# Side-chain swaps in a minibinder against a Bifidobacterium toxin

The starting design is a 65-residue minibinder that lays its first helix and first strand against a toxin from Bifidobacterium.

Target sequence: MIECEESAYKHWLTQPQIDYVFQHPVAVFEVQSRRPGDRVMAVLGYPDEFRERPVELLVSQRSRKVFHAMDCREEWLYKFND

Starting binder: MSAIERLMKLHDIVKRRLSGSTVEVEQKSEDTVIMKVKKGDLEIIRKILREENVGKIRIEIEELQ

Predicted structure:
């Protein structure tokens, strides 16, 4: 089970869906952080085996917790290859 | 080692050895990972990965767009 901050649940993703992304990641990279003094990693993947909904998780490197989980931004959709 | 642990480890290795670098790590297949790096960093990142002996996974290095 991946640790999440409460803010991670605001965008209609459940804990099992977040866990699935971490089990089957597509891409990982650093993104610009709005959190002072913290590095933020984006983890891209699908929330289930149906592979119909690209999602983007934001992970704090300081806390090691997911603090946002949302539909993947359009600018990174090209990273989801078939 | 899990897939996410592998991708994160590779990212962290490069960031530790080359601070300020920009690196993206993508899963290409079950045994192949793509590392996308800045044009000027290709050769040094190849050297870093060789020195770190990152195991049996195939790592392809590409230039960031």
């Amino acid at each position: 089970m991946i640790e999440c901050e409460e803010s991670a649940y605001k965008h209609w993703l459940t804990q099992p869906q977040i866990d699935y992304v971490f089990q089957h990641p597509v891409a990982v990279f650093e993104v610009q952080s709005r959190r002072p003094g913290d590095r933020v990693m984006a983890v891209l993947g699908y929330p289930d085996e149906f592979r119909e909904r690209p999602v983007e998780l934001l992970v704090s490197q300081r806390s090691r917790k997911v603090f946002h989980a949302m539909d993947c931004r359009e600018e990174w959709l090209y990273k989801f290859n078939d | 080692m899990s897939a996410i642990e592998r991708l994160m480890k590779l990212h962290d290795i490069v960031k530790r050895r080359l601070s300020g670098s920009t690196v993206e790590v993508e899963q290409k297949s079950e045994d192949t990972v793509i590392m996308k790096v800045k044009k000027g960093d290709l050769e040094i990142i190849r050297k870093i990965l060789r020195e770190e002996n990152v195991g049996k996974i195939r790592i392809e290095i590409e230039e960031l767009q």

Every structure and binding outcome here is computed rather than measured.

Along the binder's helix, A3, I4, L7, M8 and H11 cover a hydrophobic patch formed by target F22, P25, V28, M41 and V43, and binder K15 makes a salt bridge with target E30. The binder's strand pairs with a target strand through backbone hydrogen bonds, from binder V25 to target V28 and from binder Q27 to target V26. Binder E24 and E26 rest on target F29 and A27, respectively, and both form salt bridges with target K79.

Each step is made on the best design so far, which we call the reference.

## Step 1: I4L/H11F

Two helix swaps come together, I4L/H11F, and the predicted outcome is a decline in binding. In the reference, binder I4 sits against target F22, P25 and V43, and binder H11 against target M41. The variant cannot be placed reliably, so we have no new contacts to read and cannot blame either swap alone.

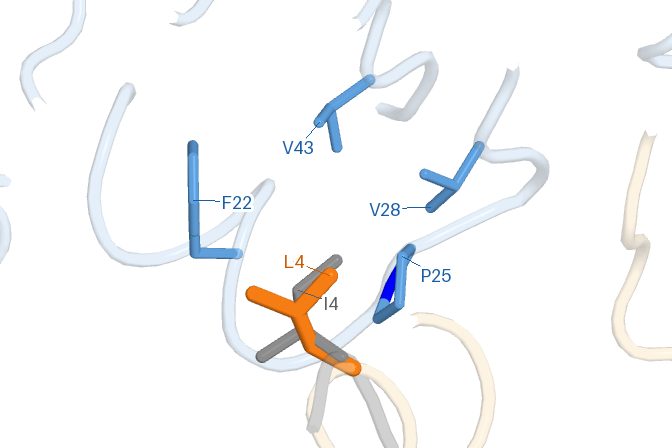
I4L beside target F22, P25, V28 and V43, with the old side chain gray, the new one orange and the target's residues blue. Dashes in these pictures mark polar contacts in a single prediction; a bond that most other predictions lack is treated as absent in the text.

## Step 2: L7F

Carrying L7F, the binder is predicted to bind far worse than the reference. The leucine reaches from the helix to target P25 and V28. A rigid ring may fit poorly in this version of the interface, but the modelled placement is too uncertain to say. The starting design stays.

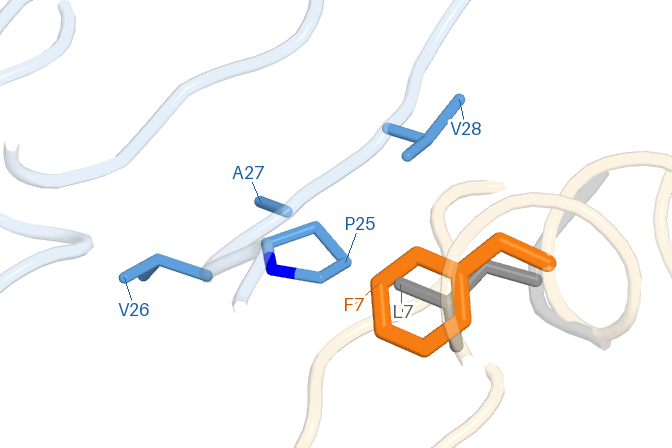
L7F with target P25, V26, A27 and V28.

## Step 3: E24S

Following E24S, the binder is expected to hold the target more tightly. This strand position gives up its contact with target F29 and trades the salt bridge to target K79 for a hydrogen bond. Binder E26 now leans on that lysine, while binder M8 loses touch with target V28. Perhaps the smaller residue lets its neighbour settle against the lysine, though the contacts give no clear cause. E24S is carried forward.

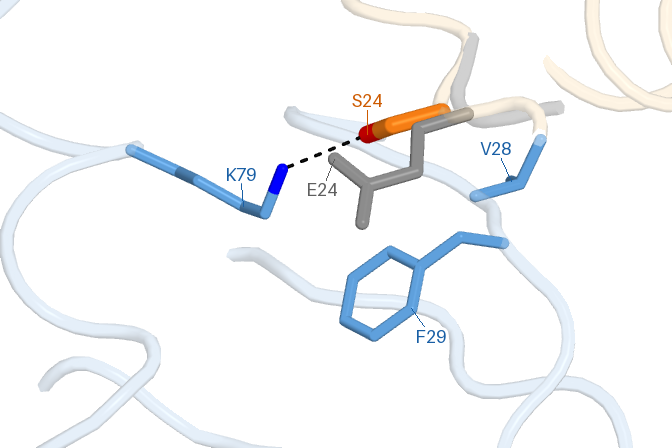
E24S with target V28, F29 and K79.

## Step 4: I4A

With I4A applied, predicted binding is greatly enhanced. Alanine keeps the contacts with target F22 and P25 and gives up target V43. In return, the backbones of binder A3 and A4 both hydrogen-bond to the backbone of target F22, and binder S2 and E5 close in on that residue too.

The likely reading is that the branched isoleucine holds the start of the helix away from the target. A helix's first turn has unpaired backbone amides, and a small side chain can let them reach a partner. The reference becomes I4A/E24S.

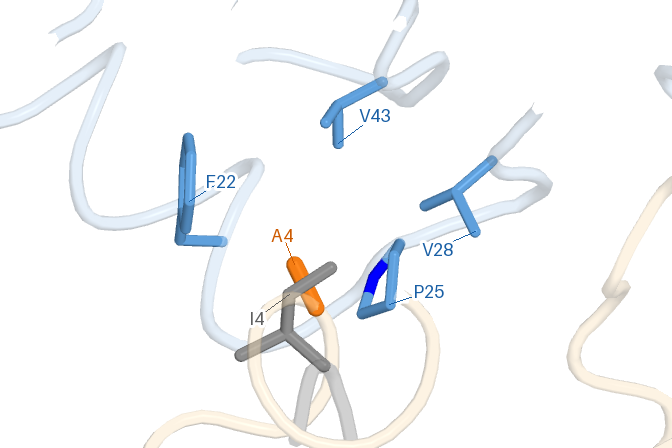
I4A with target F22, P25, V28 and V43.

## Step 5: M8Y

The swap is M8Y, and the computed result is a large drop in binding. In the reference, this helix methionine lies across target F22, V28 and M41. Tyrosine keeps only M41 of those and reaches target Q61, forming a hydrogen bond. That polar contact apparently cannot make up for a stiff ring's poorer fit on the hydrophobic patch, so methionine stays.

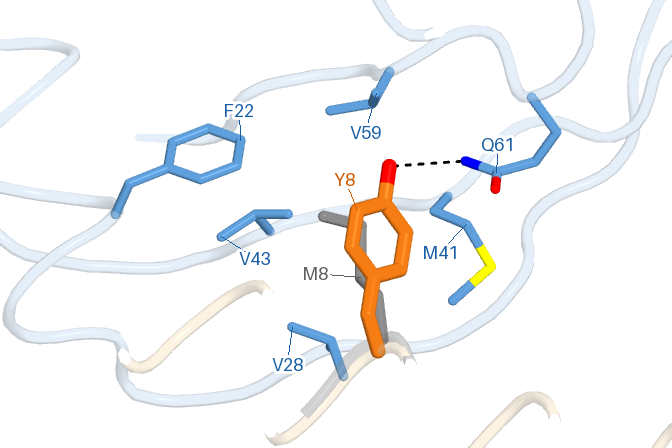
M8Y with target F22, V28, M41, V43, V59 and Q61.

## Step 6: A3T

With A3T, the binder is predicted to bind much like the reference. Threonine preserves the backbone bond to target F22 and the contact with target P25, and adds a hydrogen bond to the backbone of target Q23. At the helix tip, such a bond may do little more than replace one to water. The swap is not kept.

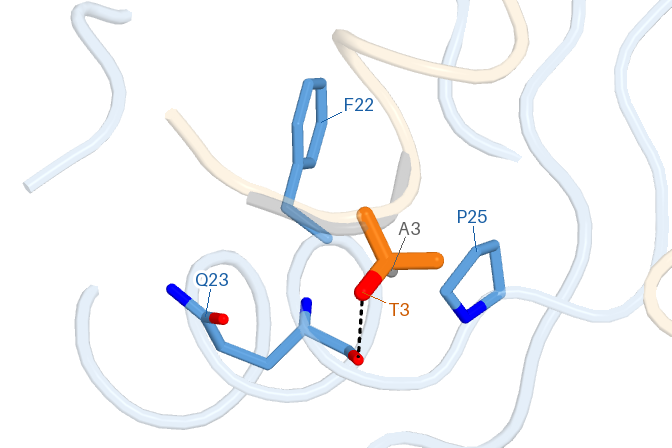
A3T with target F22, Q23 and P25.

## Step 7: E26R

After E26R, we expect the binder to hold the target less tightly. The glutamate touches target A27 and pairs with target K79, whereas arginine goes to target D82 and bonds to its backbone. Binder K36 gains a salt bridge to target D82, but binder Q27 loses its backbone bond to target V26, and binder V25 its packing against target V28. Placing a positive charge beside the lysine plausibly disturbs the strand pairing. The reference is unchanged.

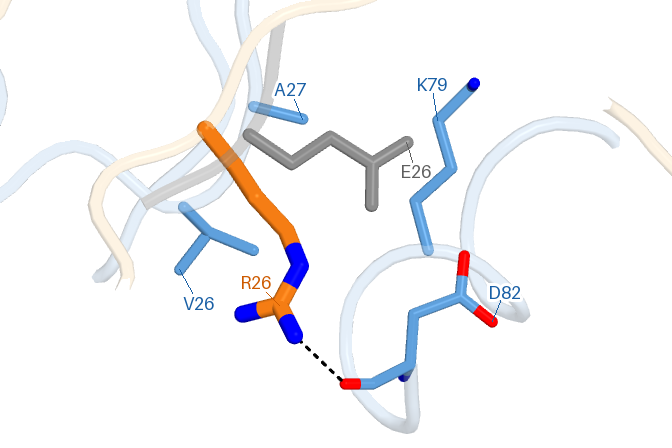
E26R with target V26, A27, K79 and D82.

## Step 8: E5A

With E5A in place, modelled binding is maintained. The helix glutamate rests against target F22, which alanine only grazes. That side-chain contact seems to contribute little, and the reference keeps E5.

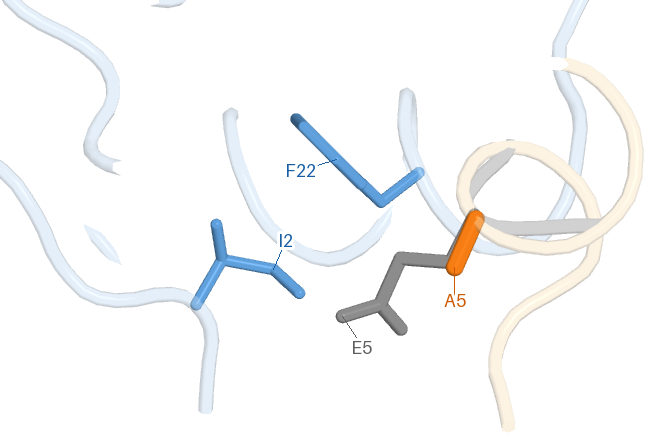
E5A with target I2 and F22.

## Step 9: S24V

The strand takes S24V, with essentially no change in predicted binding. Valine replaces the hydrogen bond to target K79 with a nonpolar contact to target F29, and binder E26 comes off target A27. The gain and losses may roughly cancel. Serine stays.

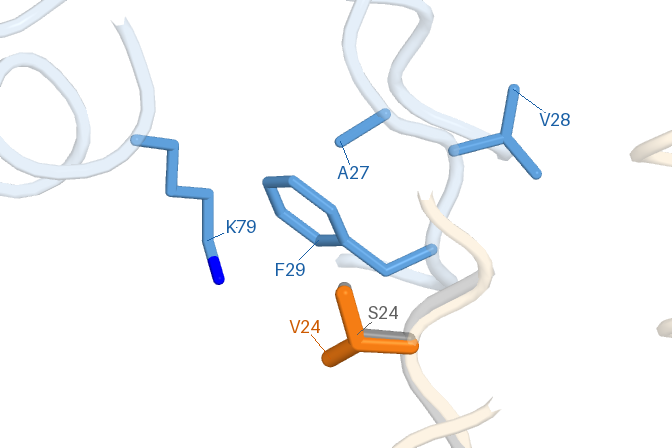
S24V with target A27, V28, F29 and K79.

## Step 10: L7W

Bearing L7W, the binder is computed to bind about as well as the reference. Tryptophan covers target P25 and V28, as leucine does, and extends to target V26. Binder E26 gains packing against target K79, while binder V25 loses it against target V28.

Size alone therefore cannot explain the L7F result. That swap was made without I4A/E24S, so the surroundings may matter. Leucine is retained.

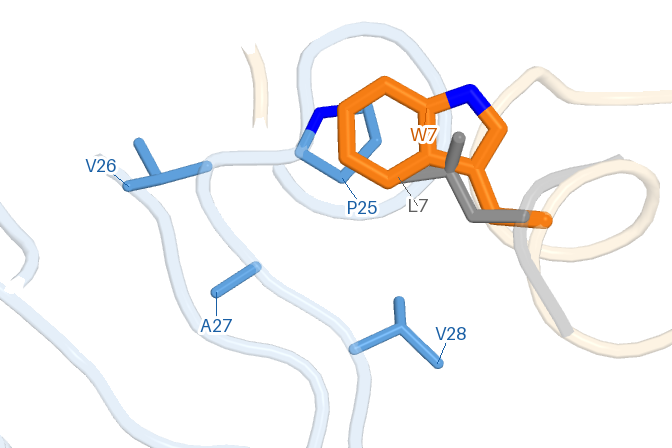
L7W with target P25, V26, A27 and V28.

## Step 11: E5Q

Following E5Q, the binder is expected to bind about as tightly as the reference. Glutamine lies against target F22 just as glutamate does. Together with E5A, this suggests that the charge at binder position 5 matters little. The swap is set aside.

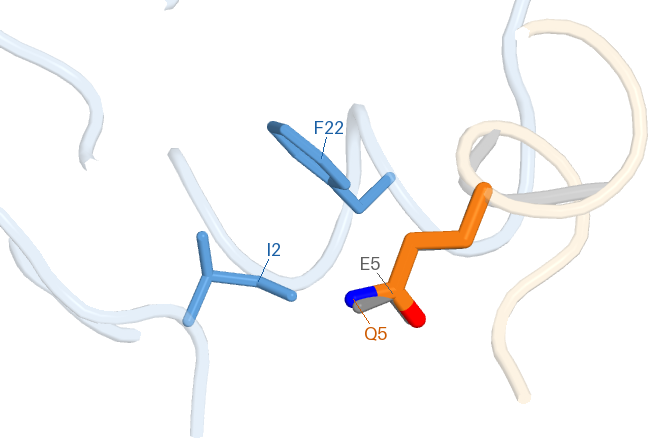
E5Q with target I2 and F22.

## Step 12: M8V

With M8V applied, predicted binding holds steady. Valine touches target V28 but falls short of target F22 and M41. Set beside tyrosine, it suggests that a modest hydrophobic side chain suits this spot and that methionine's full reach is dispensable. The reference keeps M8.

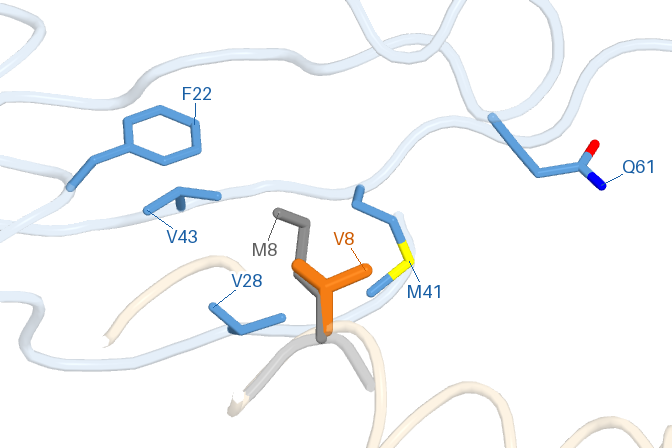
M8V with target F22, V28, M41, V43 and Q61.

## Step 13: L7R

The helix takes L7R, and the predicted outcome is a steep decline in binding. Arginine touches target V28 and bonds to its backbone, but leaves target P25. Binder V25 loses its own backbone bond to target V28, binder M8 its contact there, and binder S24 its bond to target K79.

New contacts from binder A4, E5 and M8 to target V43, I2 and V59, respectively, suggest a shifted helix. The charged group probably competes with the strand pairing in an otherwise nonpolar spot. Leucine stays.

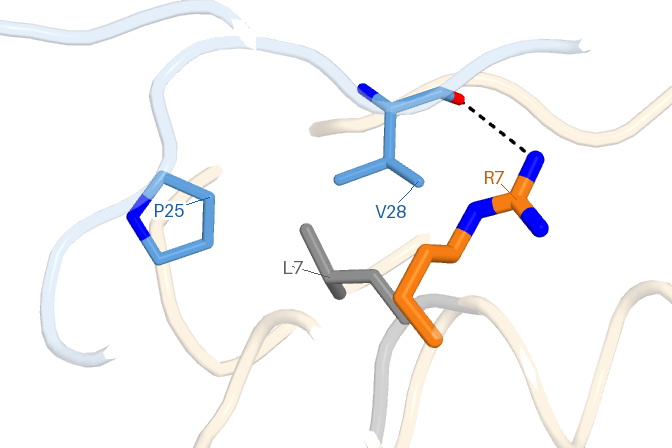
L7R with target P25 and V28.

## Step 14: H11F

Carrying H11F as its only new swap, the binder is predicted to bind like the reference. Phenylalanine keeps the histidine's contact with target M41 and adds target E30, while binder S24 exchanges its bond to target K79 for contact with target F29. This hints that I4L was the liability in step 1, although the backgrounds differ. Histidine is retained.

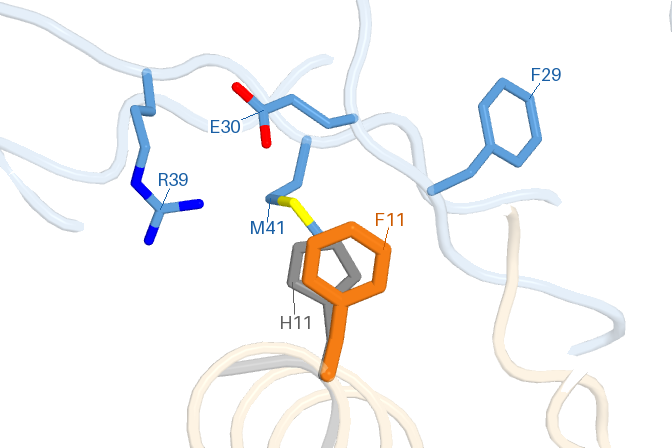
H11F with target F29, E30, R39 and M41.

## Step 15: L7I/Q27V

After L7I/Q27V, the binder is expected to bind less tightly. On the helix, isoleucine keeps target V28 but loses target P25. On the strand, valine preserves the backbone bond to target V26 and adds packing against target P25 and V26.

As with L7R, binder E5 reaches target I2, binder M8 moves from target V28 to V59, and binder S24 releases target K79. Binder V25 also loses packing against target V28. The resemblance points toward position 7, but neither swap is isolated, and neither is kept.

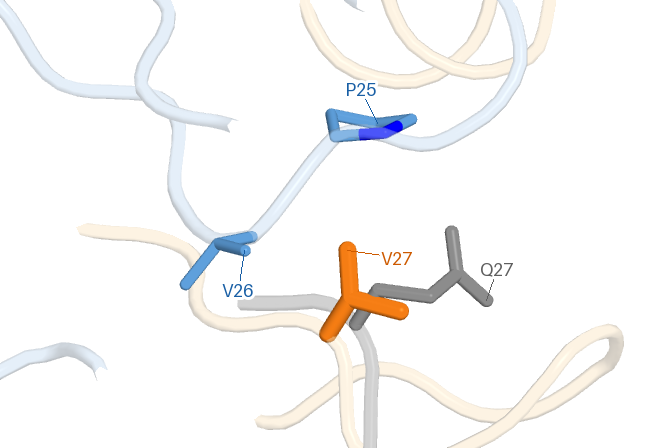
Q27V with target P25 and V26.

## Step 16: S24E/E26F

With S24E/E26F on the strand, modelled binding is enhanced. Glutamate returns to position 24, replacing the serine's hydrogen bond to target K79 with a salt bridge and regaining target F29. Binder F26 gives up its position's salt bridge and lies against target A27 and K79.

Lysine has a charged tip on a hydrocarbon stem, so an acid and a ring may suit it especially well. The credit belongs to the pair, which enters the reference.

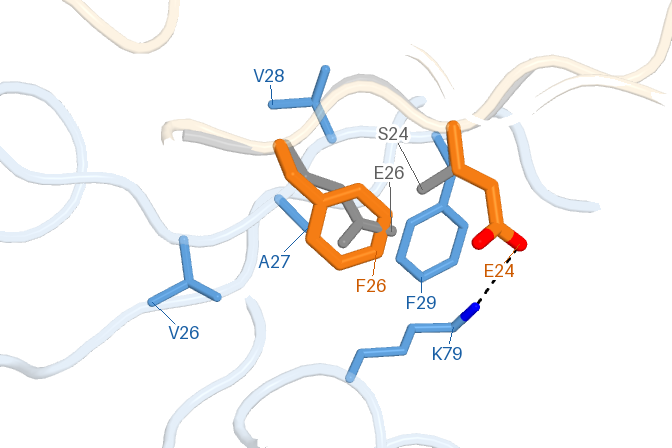
S24E/E26F with target V26, A27, V28, F29 and K79.

## Step 17: V23L

A binder loop takes V23L, and predicted binding is about unchanged. Valine and leucine alike only skim target V28 and F29, so the position is probably too peripheral to matter much. Binder M8 picks up target V43 without evident benefit, and the swap is dropped.

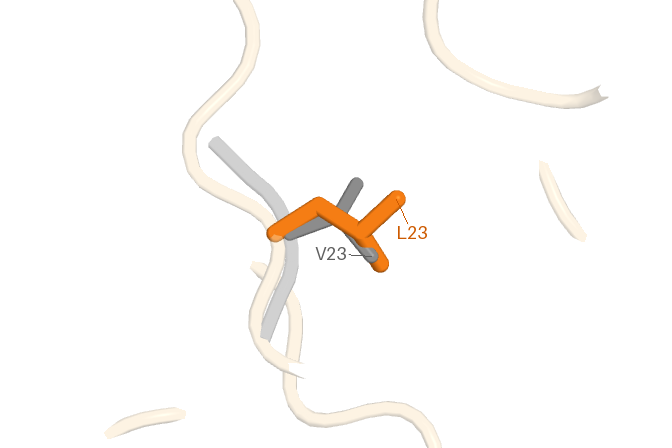
V23L, with no target residue near enough to be drawn.

## Step 18: H11F

Carrying H11F on the updated background, the binder is computed to bind much as the reference does. The ring again keeps target M41 and adds target E30. Touching a charged residue probably offers phenylalanine little, and histidine stays.

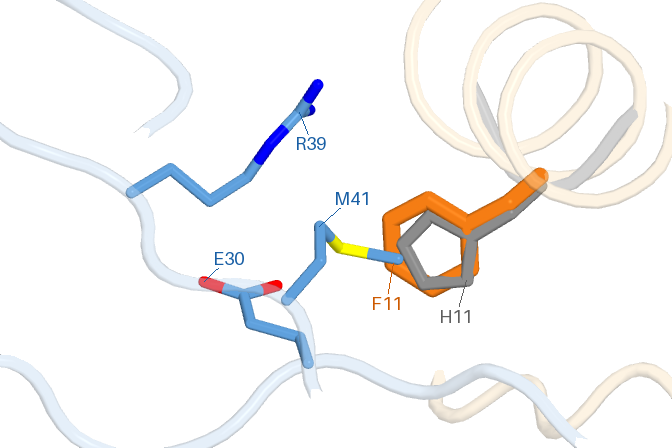
H11F with target E30, R39 and M41.

## The final design: I4A/E26F

The best design is the reference from step 16. It differs from the start only by I4A/E26F, since position 24 is glutamate again. It is predicted to bind far better than the start, with a confidently modelled interface.

Final binder: MSAAERLMKLHDIVKRRLSGSTVEVFQKSEDTVIMKVKKGDLEIIRKILREENVGKIRIEIEELQ

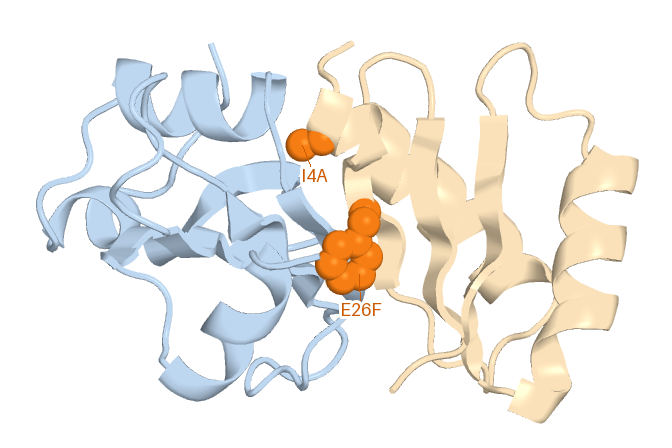
The whole final complex, with the target pale blue, the binder pale orange and the side chains changed by I4A/E26F as orange spheres.

## What this target wants

The predictions favor a helix whose first turn comes close enough to bond to the backbone of target F22, with a small residue, alanine, at binder position 4. Binder position 7 does best with a hydrophobic side chain spanning target P25 and V28: leucine serves, as does tryptophan alongside A4. Position 8 suits methionine or valine against target V28. Binder positions 3, 5, 11 and 23 tolerate the single swaps tried, with no predicted gain.

On the strand, the predictions favor intact backbone bonds from binder V25 and Q27 to target V28 and V26. The best arrangement tried around target K79 is glutamate at binder position 24 with phenylalanine at 26.

They disfavor arginine at binder position 7 or 26, tyrosine at 8, the L7I/Q27V pair and, at least in the starting design, L7F and I4L/H11F. Across the series, an added contact counts for little when it comes at the expense of the strand pairing or the fit on the hydrophobic patch.